# Interface substitutions in a minibinder against a STAS domain protein

The starting design is a helical minibinder of 63 residues that rests its third and fourth helices against a STAS domain-containing protein from Mycobacteriaceae. All structures and outcomes are computed predictions, untested by experiment.

Target sequence: MTTSRITDTAFATPATEATQAWRSHTAIFTIHWGRSGAVVAADGEIDAANAGPFADYARRCADCCEWLVLDLAELTFIGTVGFTALQSVSARCAAAQTQLMVIPSPAVTSVLRICDPQSRLPLVSSLADALADVQKSGRPLRAVT

Starting design: MILSYEEFKRALNRSDFARFVKGFSPERRESMLRKLYRLYRQGKASLSSVRRMLREFFNLFAV

Folding the sequences together gives this model.
């Protein structure tokens, strides 16, 4: 696949293999493929038109990755439809044995306080923290013994 | 009945998988194939469902 909008991210992902971008009317979704996982970043607003495609894409990442980071730090609106999308991604990650981490924005945090009061979604504070977590979970492969 | 990993890889390489992984390192492709094969072996995915997922995945980036 070739995307016309692939740009290098400012974040330090140690093993970024490829970057792809997808634009809807209210949001830009950027995908950074690592060696065994992916970072899906969203900038703007998740609404009824893009929540389904966003969740579809993220769930497919879950099936083909060992870890998935949803970087929602730049998201300015998510709403109930976006929360349902996040739940759907979380369920797929659990079923696929994919480590999920979510980086919230203030908008996301506000919705999660109402919609996820038991804190079932796995939140992390930053991309750096998320990537540190996947490094610890993915034990380095040394000599096979 | 159940494909070996090598047979699974060959079956996917005749599909949209090759287009999807264009530009990925050999190591990224292998990691993805191993993960998909694990789901296949666990009965959580079939060859046809993996092919359909990859086709739909590619279509999201066709724009």

Binder helix 3 runs past the target loops containing R35, C65 and Q97, making a mixture of polar and nonpolar contacts. Helix 4 lays hydrophobic side chains on target W33 and Y57. Each variant is made from, and compared with, the best design so far, called the working design.

## Helices 3 and 4

The first substitution, L60M, replaces a helix 4 leucine that lies against target Y57. According to the structural model, it increases binding, and M60 enters the working design. The methionine touches the same tyrosine, so the contacts do not explain the gain, although a longer side chain may fit the ring better.

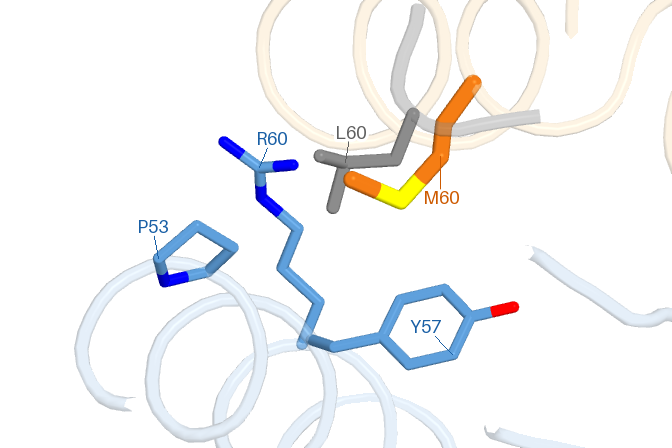
L60M beside target P53, Y57 and R60, with the old side chain gray, the new one orange and target residues blue. Throughout, dashed lines are the polar contacts of just the one model drawn; a bond that most other predictions lack is treated as absent in the text.

R38Y removes the helix 3 arginine that forms a salt bridge with target E66. The variant is predicted to bind worse and is dropped. The tyrosine rests on target Q97 and hydrogen-bonds to it, while binder Q42 loses its own bond to that residue. The exchange apparently does not compensate for the lost charge pair.

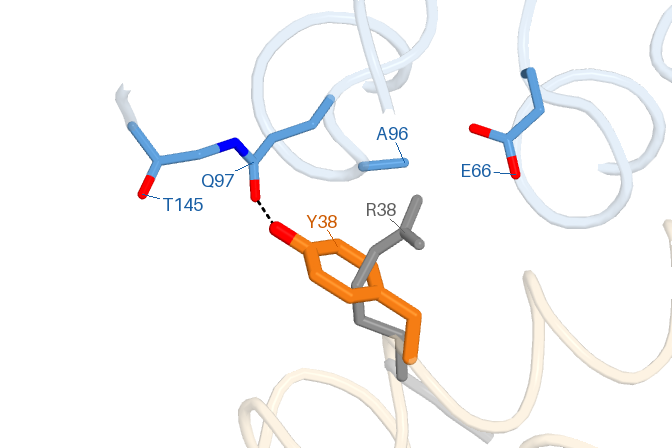
R38Y with target E66, A96 and Q97.

F57Y adds a hydroxyl to a binder ring surrounded by target I31, W33, Y57, R60 and C61. Predicted affinity declines from that of the working design. The new tyrosine hydrogen-bonds to target Q20 but loses I31, R60 and C61, suggesting that a polar tip is hard to accommodate in this largely nonpolar site.

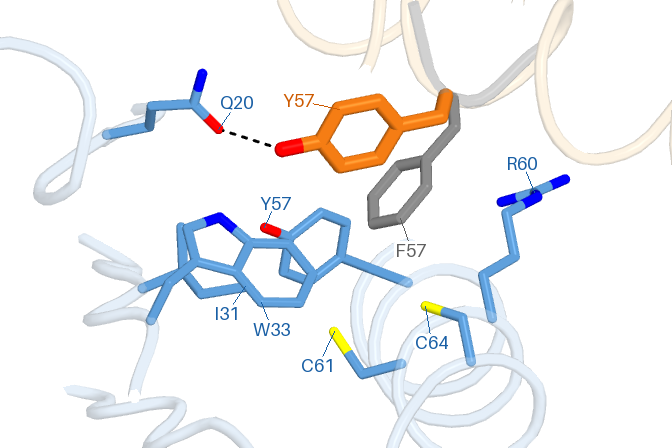
Binder F57Y among target Q20, I31, W33, Y57, R60 and C61.

The next variant combines K35Y, L39F and F61N. Binder K35 hydrogen-bonds to target T98 and the backbone of A62, C65 and A96; L39 touches target D63 and A96; and F61 covers target Q20, W22, I31 and Y57. In the model, the combination greatly decreases binding. No reliable bound arrangement emerges, and the loss cannot be assigned to any one substitution.

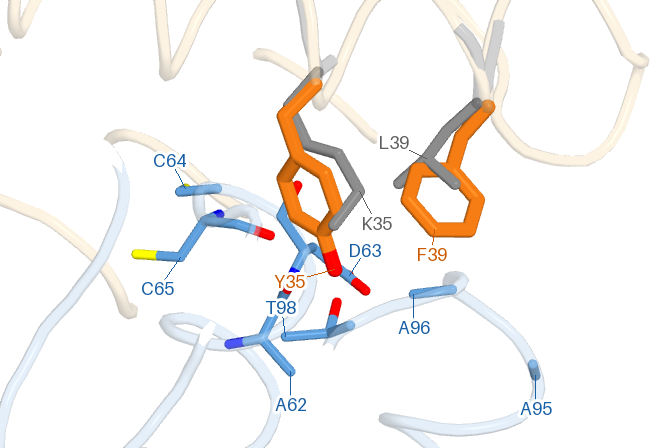
K35Y and L39F, laid onto the earlier design's pose, near target A62, D63, C65, A96 and T98.

E27A shortens a helix 3 glutamate that leans on target R35. The prediction shows neither gain nor loss, so E27 stays. Alanine still touches the arginine, which suggests that the negative charge contributes little here.

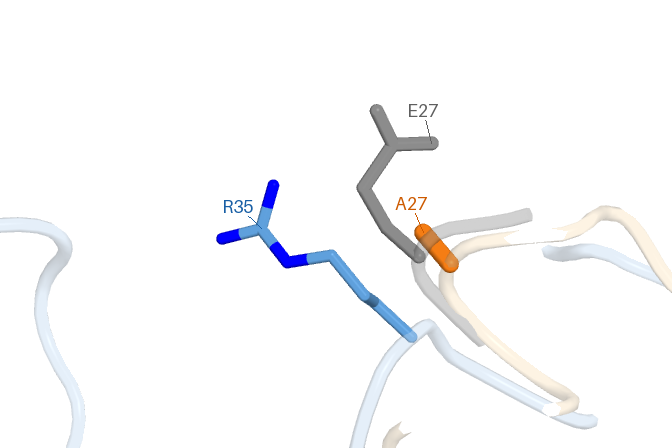
E27A beside target R35.

K35M alone replaces the lysine that lies along target C64 and C65 and bonds to the surrounding backbone and T98. Computed affinity falls far below that of the working design, and the binder can no longer be placed reliably. Methionine has a similar shape but no ammonium group, so donating hydrogen bonds to backbone carbonyls is probably the lysine's essential role. Losing that group could also account for the earlier result with K35Y.

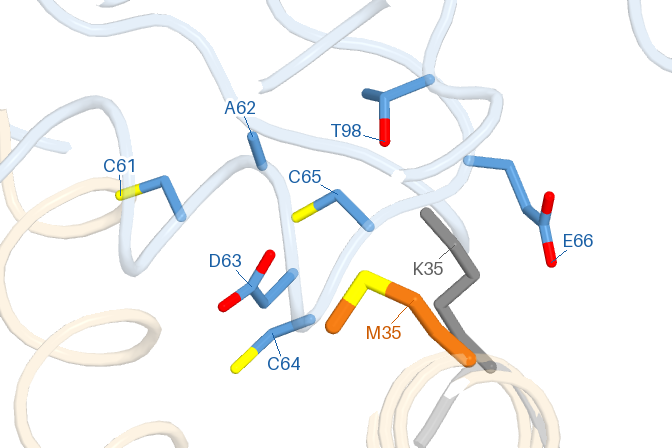
K35M, laid onto the earlier design's pose, with target A62, C64, C65 and T98.

## The rim of the aromatic patch

F61L reduces the helix 4 side chain that contacts target Q20, W22, I31 and Y57. According to the model, binding is essentially unaffected, and F61 is retained. Leucine touches only target Q20, to which it adds a backbone hydrogen bond. The ring's wider coverage thus appears dispensable.

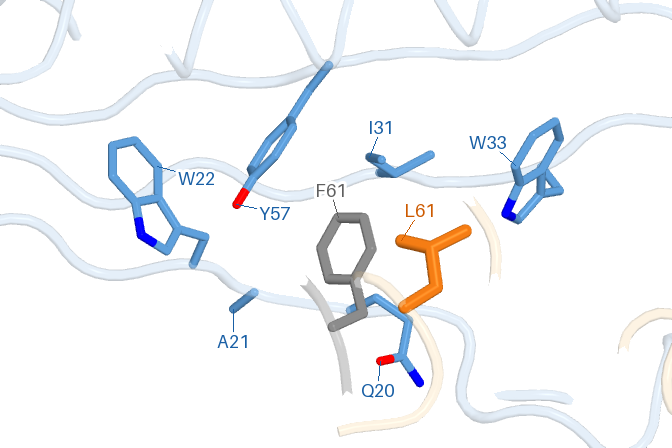
F61L with target Q20, W22, I31 and Y57.

## Helix 3 and the following loop

L36I, R38S and K44N are introduced together. Binder L36 grazes target D63 and C64, R38 pairs with target E66, and K44 bonds to the backbone of target A95. The variant is dropped, with far weaker predicted binding and no dependable placement on the target. Lost polar contacts and a β-branched residue within the helix may both contribute, but their effects are not separated.

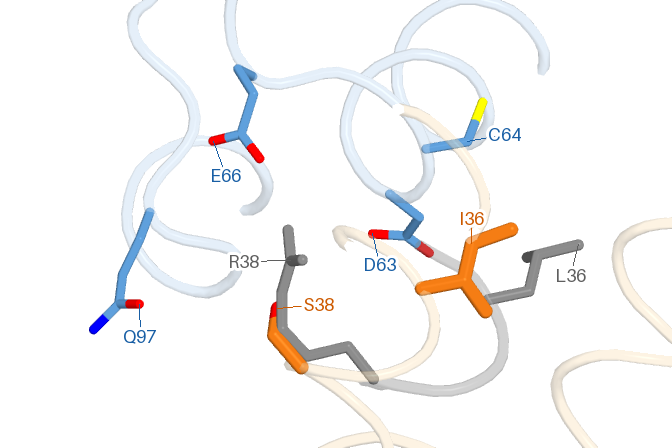
L36I and R38S near target D63, C64, E66 and Q97.

## Around target Y57 and W33

M60F puts an aromatic ring where the binder's methionine meets target Y57. Predicted affinity shows no clear departure from the working design, which keeps M60. Phenylalanine additionally reaches target W22 and P53, so a broader footprint does not necessarily bring a benefit.

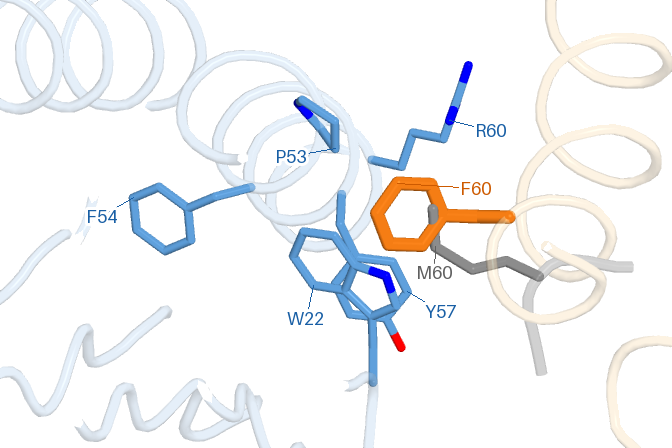
M60F with target W22, P53 and Y57.

F24Y adds a hydroxyl to the binder loop residue resting on target A18 and W33. The model indicates decreased binding. The tyrosine only brushes target E17 and W33, and binder R28 loses its bond to the backbone of target C64. The hydroxyl probably keeps the ring from settling against the nonpolar surface.

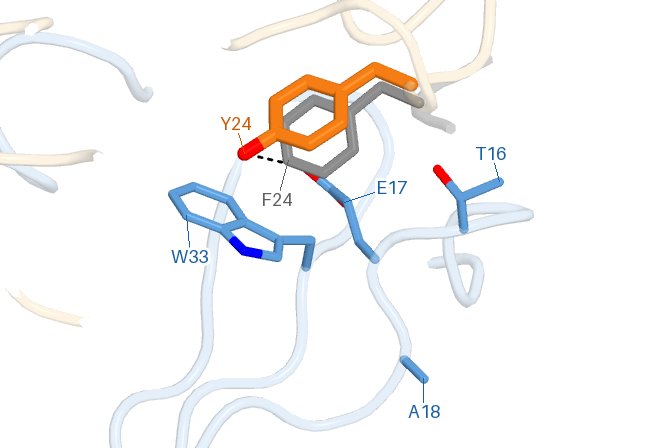
F24Y beside target E17, A18 and W33.

G23V gives a side chain to a helix 2 glycine in marginal contact with target E17. This variant is predicted to bind better and becomes the working design. Valine only skims target T16, E17 and Q20, while contacts elsewhere are both gained and lost. They offer no clear explanation, though replacing a flexible glycine may steady this part of the binder.

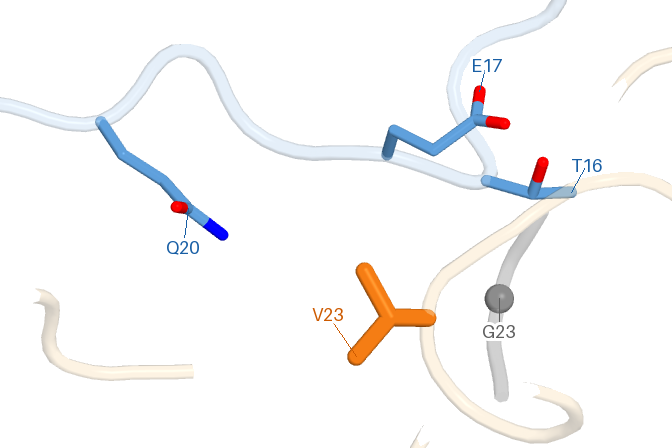
G23V near target T16, E17 and Q20, with the old binder laid onto the new pose.

## The target loops and the surface around C64

L39H replaces the helix 3 leucine lying against target D63 and A96. Computed affinity declines sharply. Histidine keeps the contact with A96 but not D63. That modest change does not fully explain so large a loss; a polar, rigid ring may be a poor match for space suited to an aliphatic side chain.

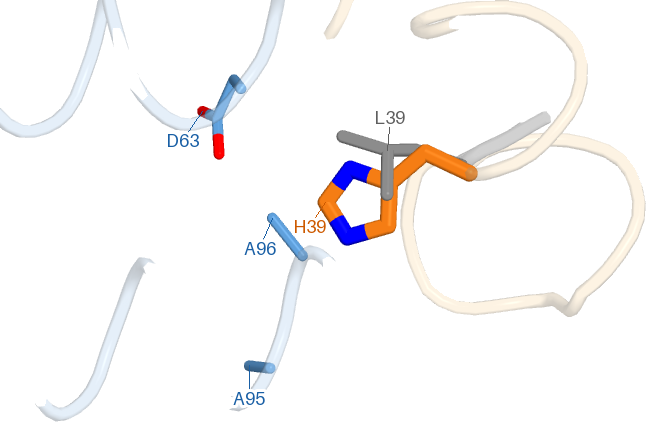
L39H with target D63, A95 and A96.

M32R introduces a charge where a helix 3 methionine touches target C64. According to the model, it decreases binding, and M32 stays. The arginine keeps that contact and hydrogen-bonds to the backbone of target G34, R35 and G37, but binder R28 loses its packing against target W33, as does binder K35 against target C65. In this setting, with another arginine a helical turn away, the disturbance may outweigh the new bonds.

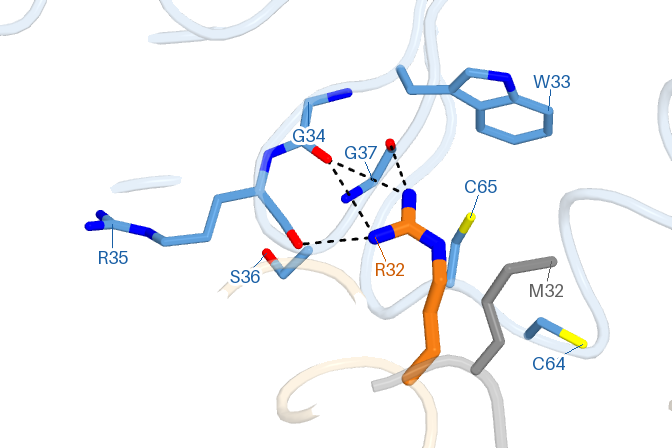
M32R with target W33, G34, R35, G37 and C64.

F57Y is next combined with A62F and V63T. Binder F57 now contacts target W33, Y57, R60 and C64, whereas the binder's two terminal residues make no lasting contact. The variant is expected to bind worse and is dropped. The tyrosine loses target C64, binder F62 reaches target Q20, and T63 remains unengaged. The result agrees with F57Y alone, although the terminal substitutions are not tested separately.

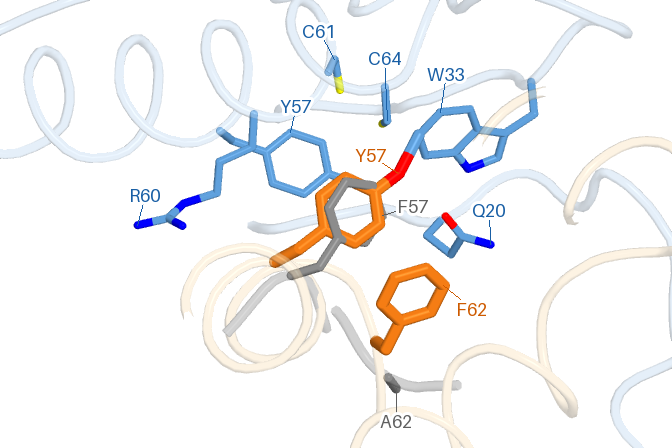
Binder F57Y and A62F with target Q20, W33, Y57, R60 and C64.

R28M removes a helix 3 arginine that touches target W33, forms a salt bridge with E17 and bonds to the backbone of G34. Predicted affinity improves, and M28 is carried forward. The binder shifts, with methionine lying along target W33, R35, S36 and G37. Binder E27 gains a salt bridge with target R35, and binder K35 gains a bond to the backbone of target D63. A neutral, flexible chain plausibly suits a loop that already carries a positive charge.

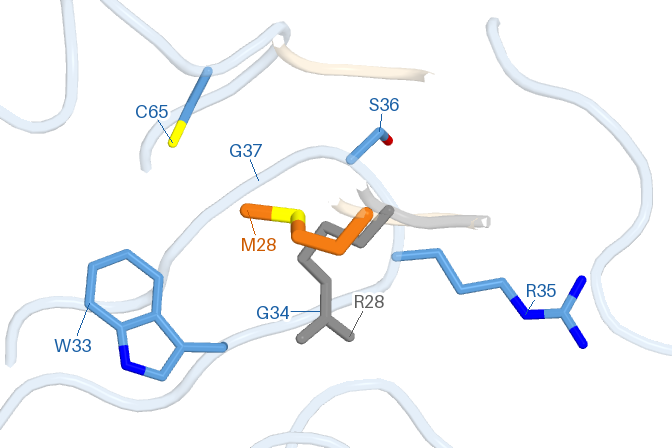
R28M with target W33, R35, S36 and G37, the old binder laid onto the new pose.

F57M exchanges the binder ring, now resting on target W33 and C64, for a flexible chain. Modelled binding decreases, so F57 stays. The binder shifts again, and methionine keeps W33 and makes a backbone hydrogen bond with target Y57, but loses C64. Binder K35 also loses its bond to target D63. An unbranched chain may support the packing between W33 and C64 less well.

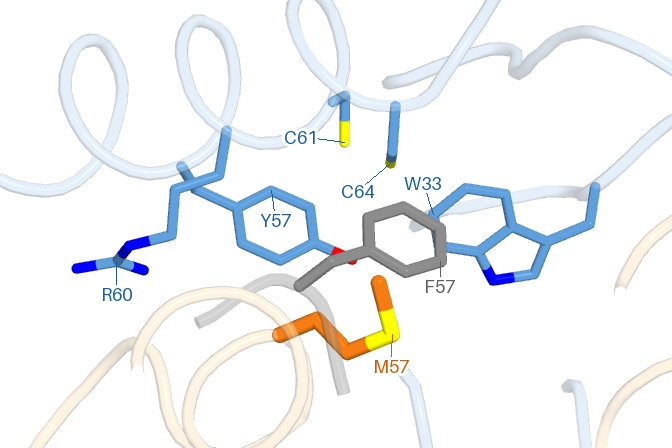
Binder F57M among target W33, Y57, R60 and C64.

M32R, L36F and F57L are applied together. Binder M32 touches target C64, L36 lightly contacts target D63 and C64, and F57 spans target W33 and C64. The variant is predicted to bind better, and all three substitutions are kept. In a shifted pose, R32 again bonds to the backbone of target G34, R35 and G37, F36 settles on target C64, and L57 retains both of the phenylalanine's partners. No single substitution can take the credit. Since M32R alone was unfavorable, its effect may depend on its neighbors, including the earlier R28M.

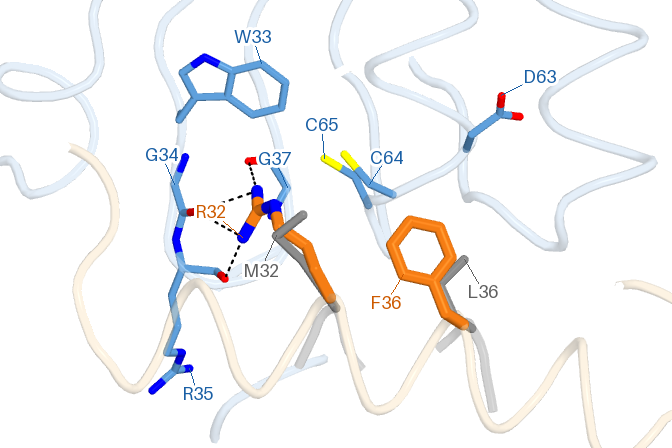
M32R and L36F with target G34, R35, G37, D63 and C64.

## The whole interface

The best design overall carries G23V, R28M, M32R, L36F, F57L and L60M. It is predicted to bind far better than the starting design, and its interface is modelled with confidence.

Final design: MILSYEEFKRALNRSDFARFVKVFSPEMRESRLRKFYRLYRQGKASLSSVRRMLRELFNMFAV

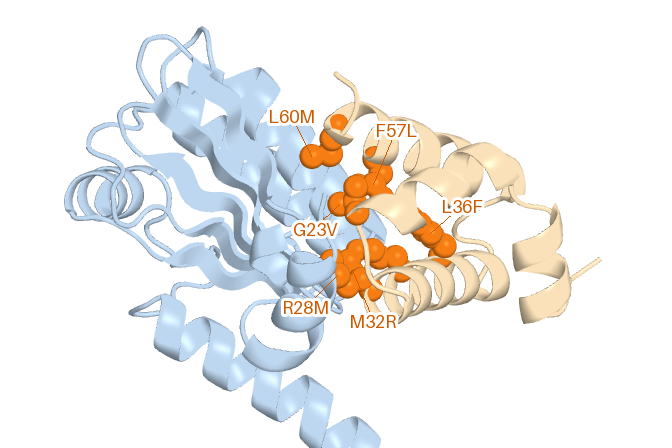
The final complex, with the target pale blue, the binder pale orange and side chains that differ from the start as orange spheres.

The predictions favor a lysine at binder position 35, donating hydrogen bonds to target T98 and the backbone of A62, D63, C65 and A96. Beside it, they favor binder R38 paired with target E66, and leucine at position 39. Target W33 and C64 are best covered by nonpolar binder side chains: F24, M28, phenylalanine or, in the final combination, leucine at 57, and methionine or phenylalanine at 60. Valine is preferred to glycine at 23, while R32 and F36 are supported only together with L57 in a design carrying M28.

Binder positions 27 and 61 tolerate the smaller alanine and leucine, respectively. The predictions disfavor replacing K35, and they disfavor histidine at 39, tyrosine at 24, 38 or 57, and methionine at 57, even where the new residue adds a hydrogen bond.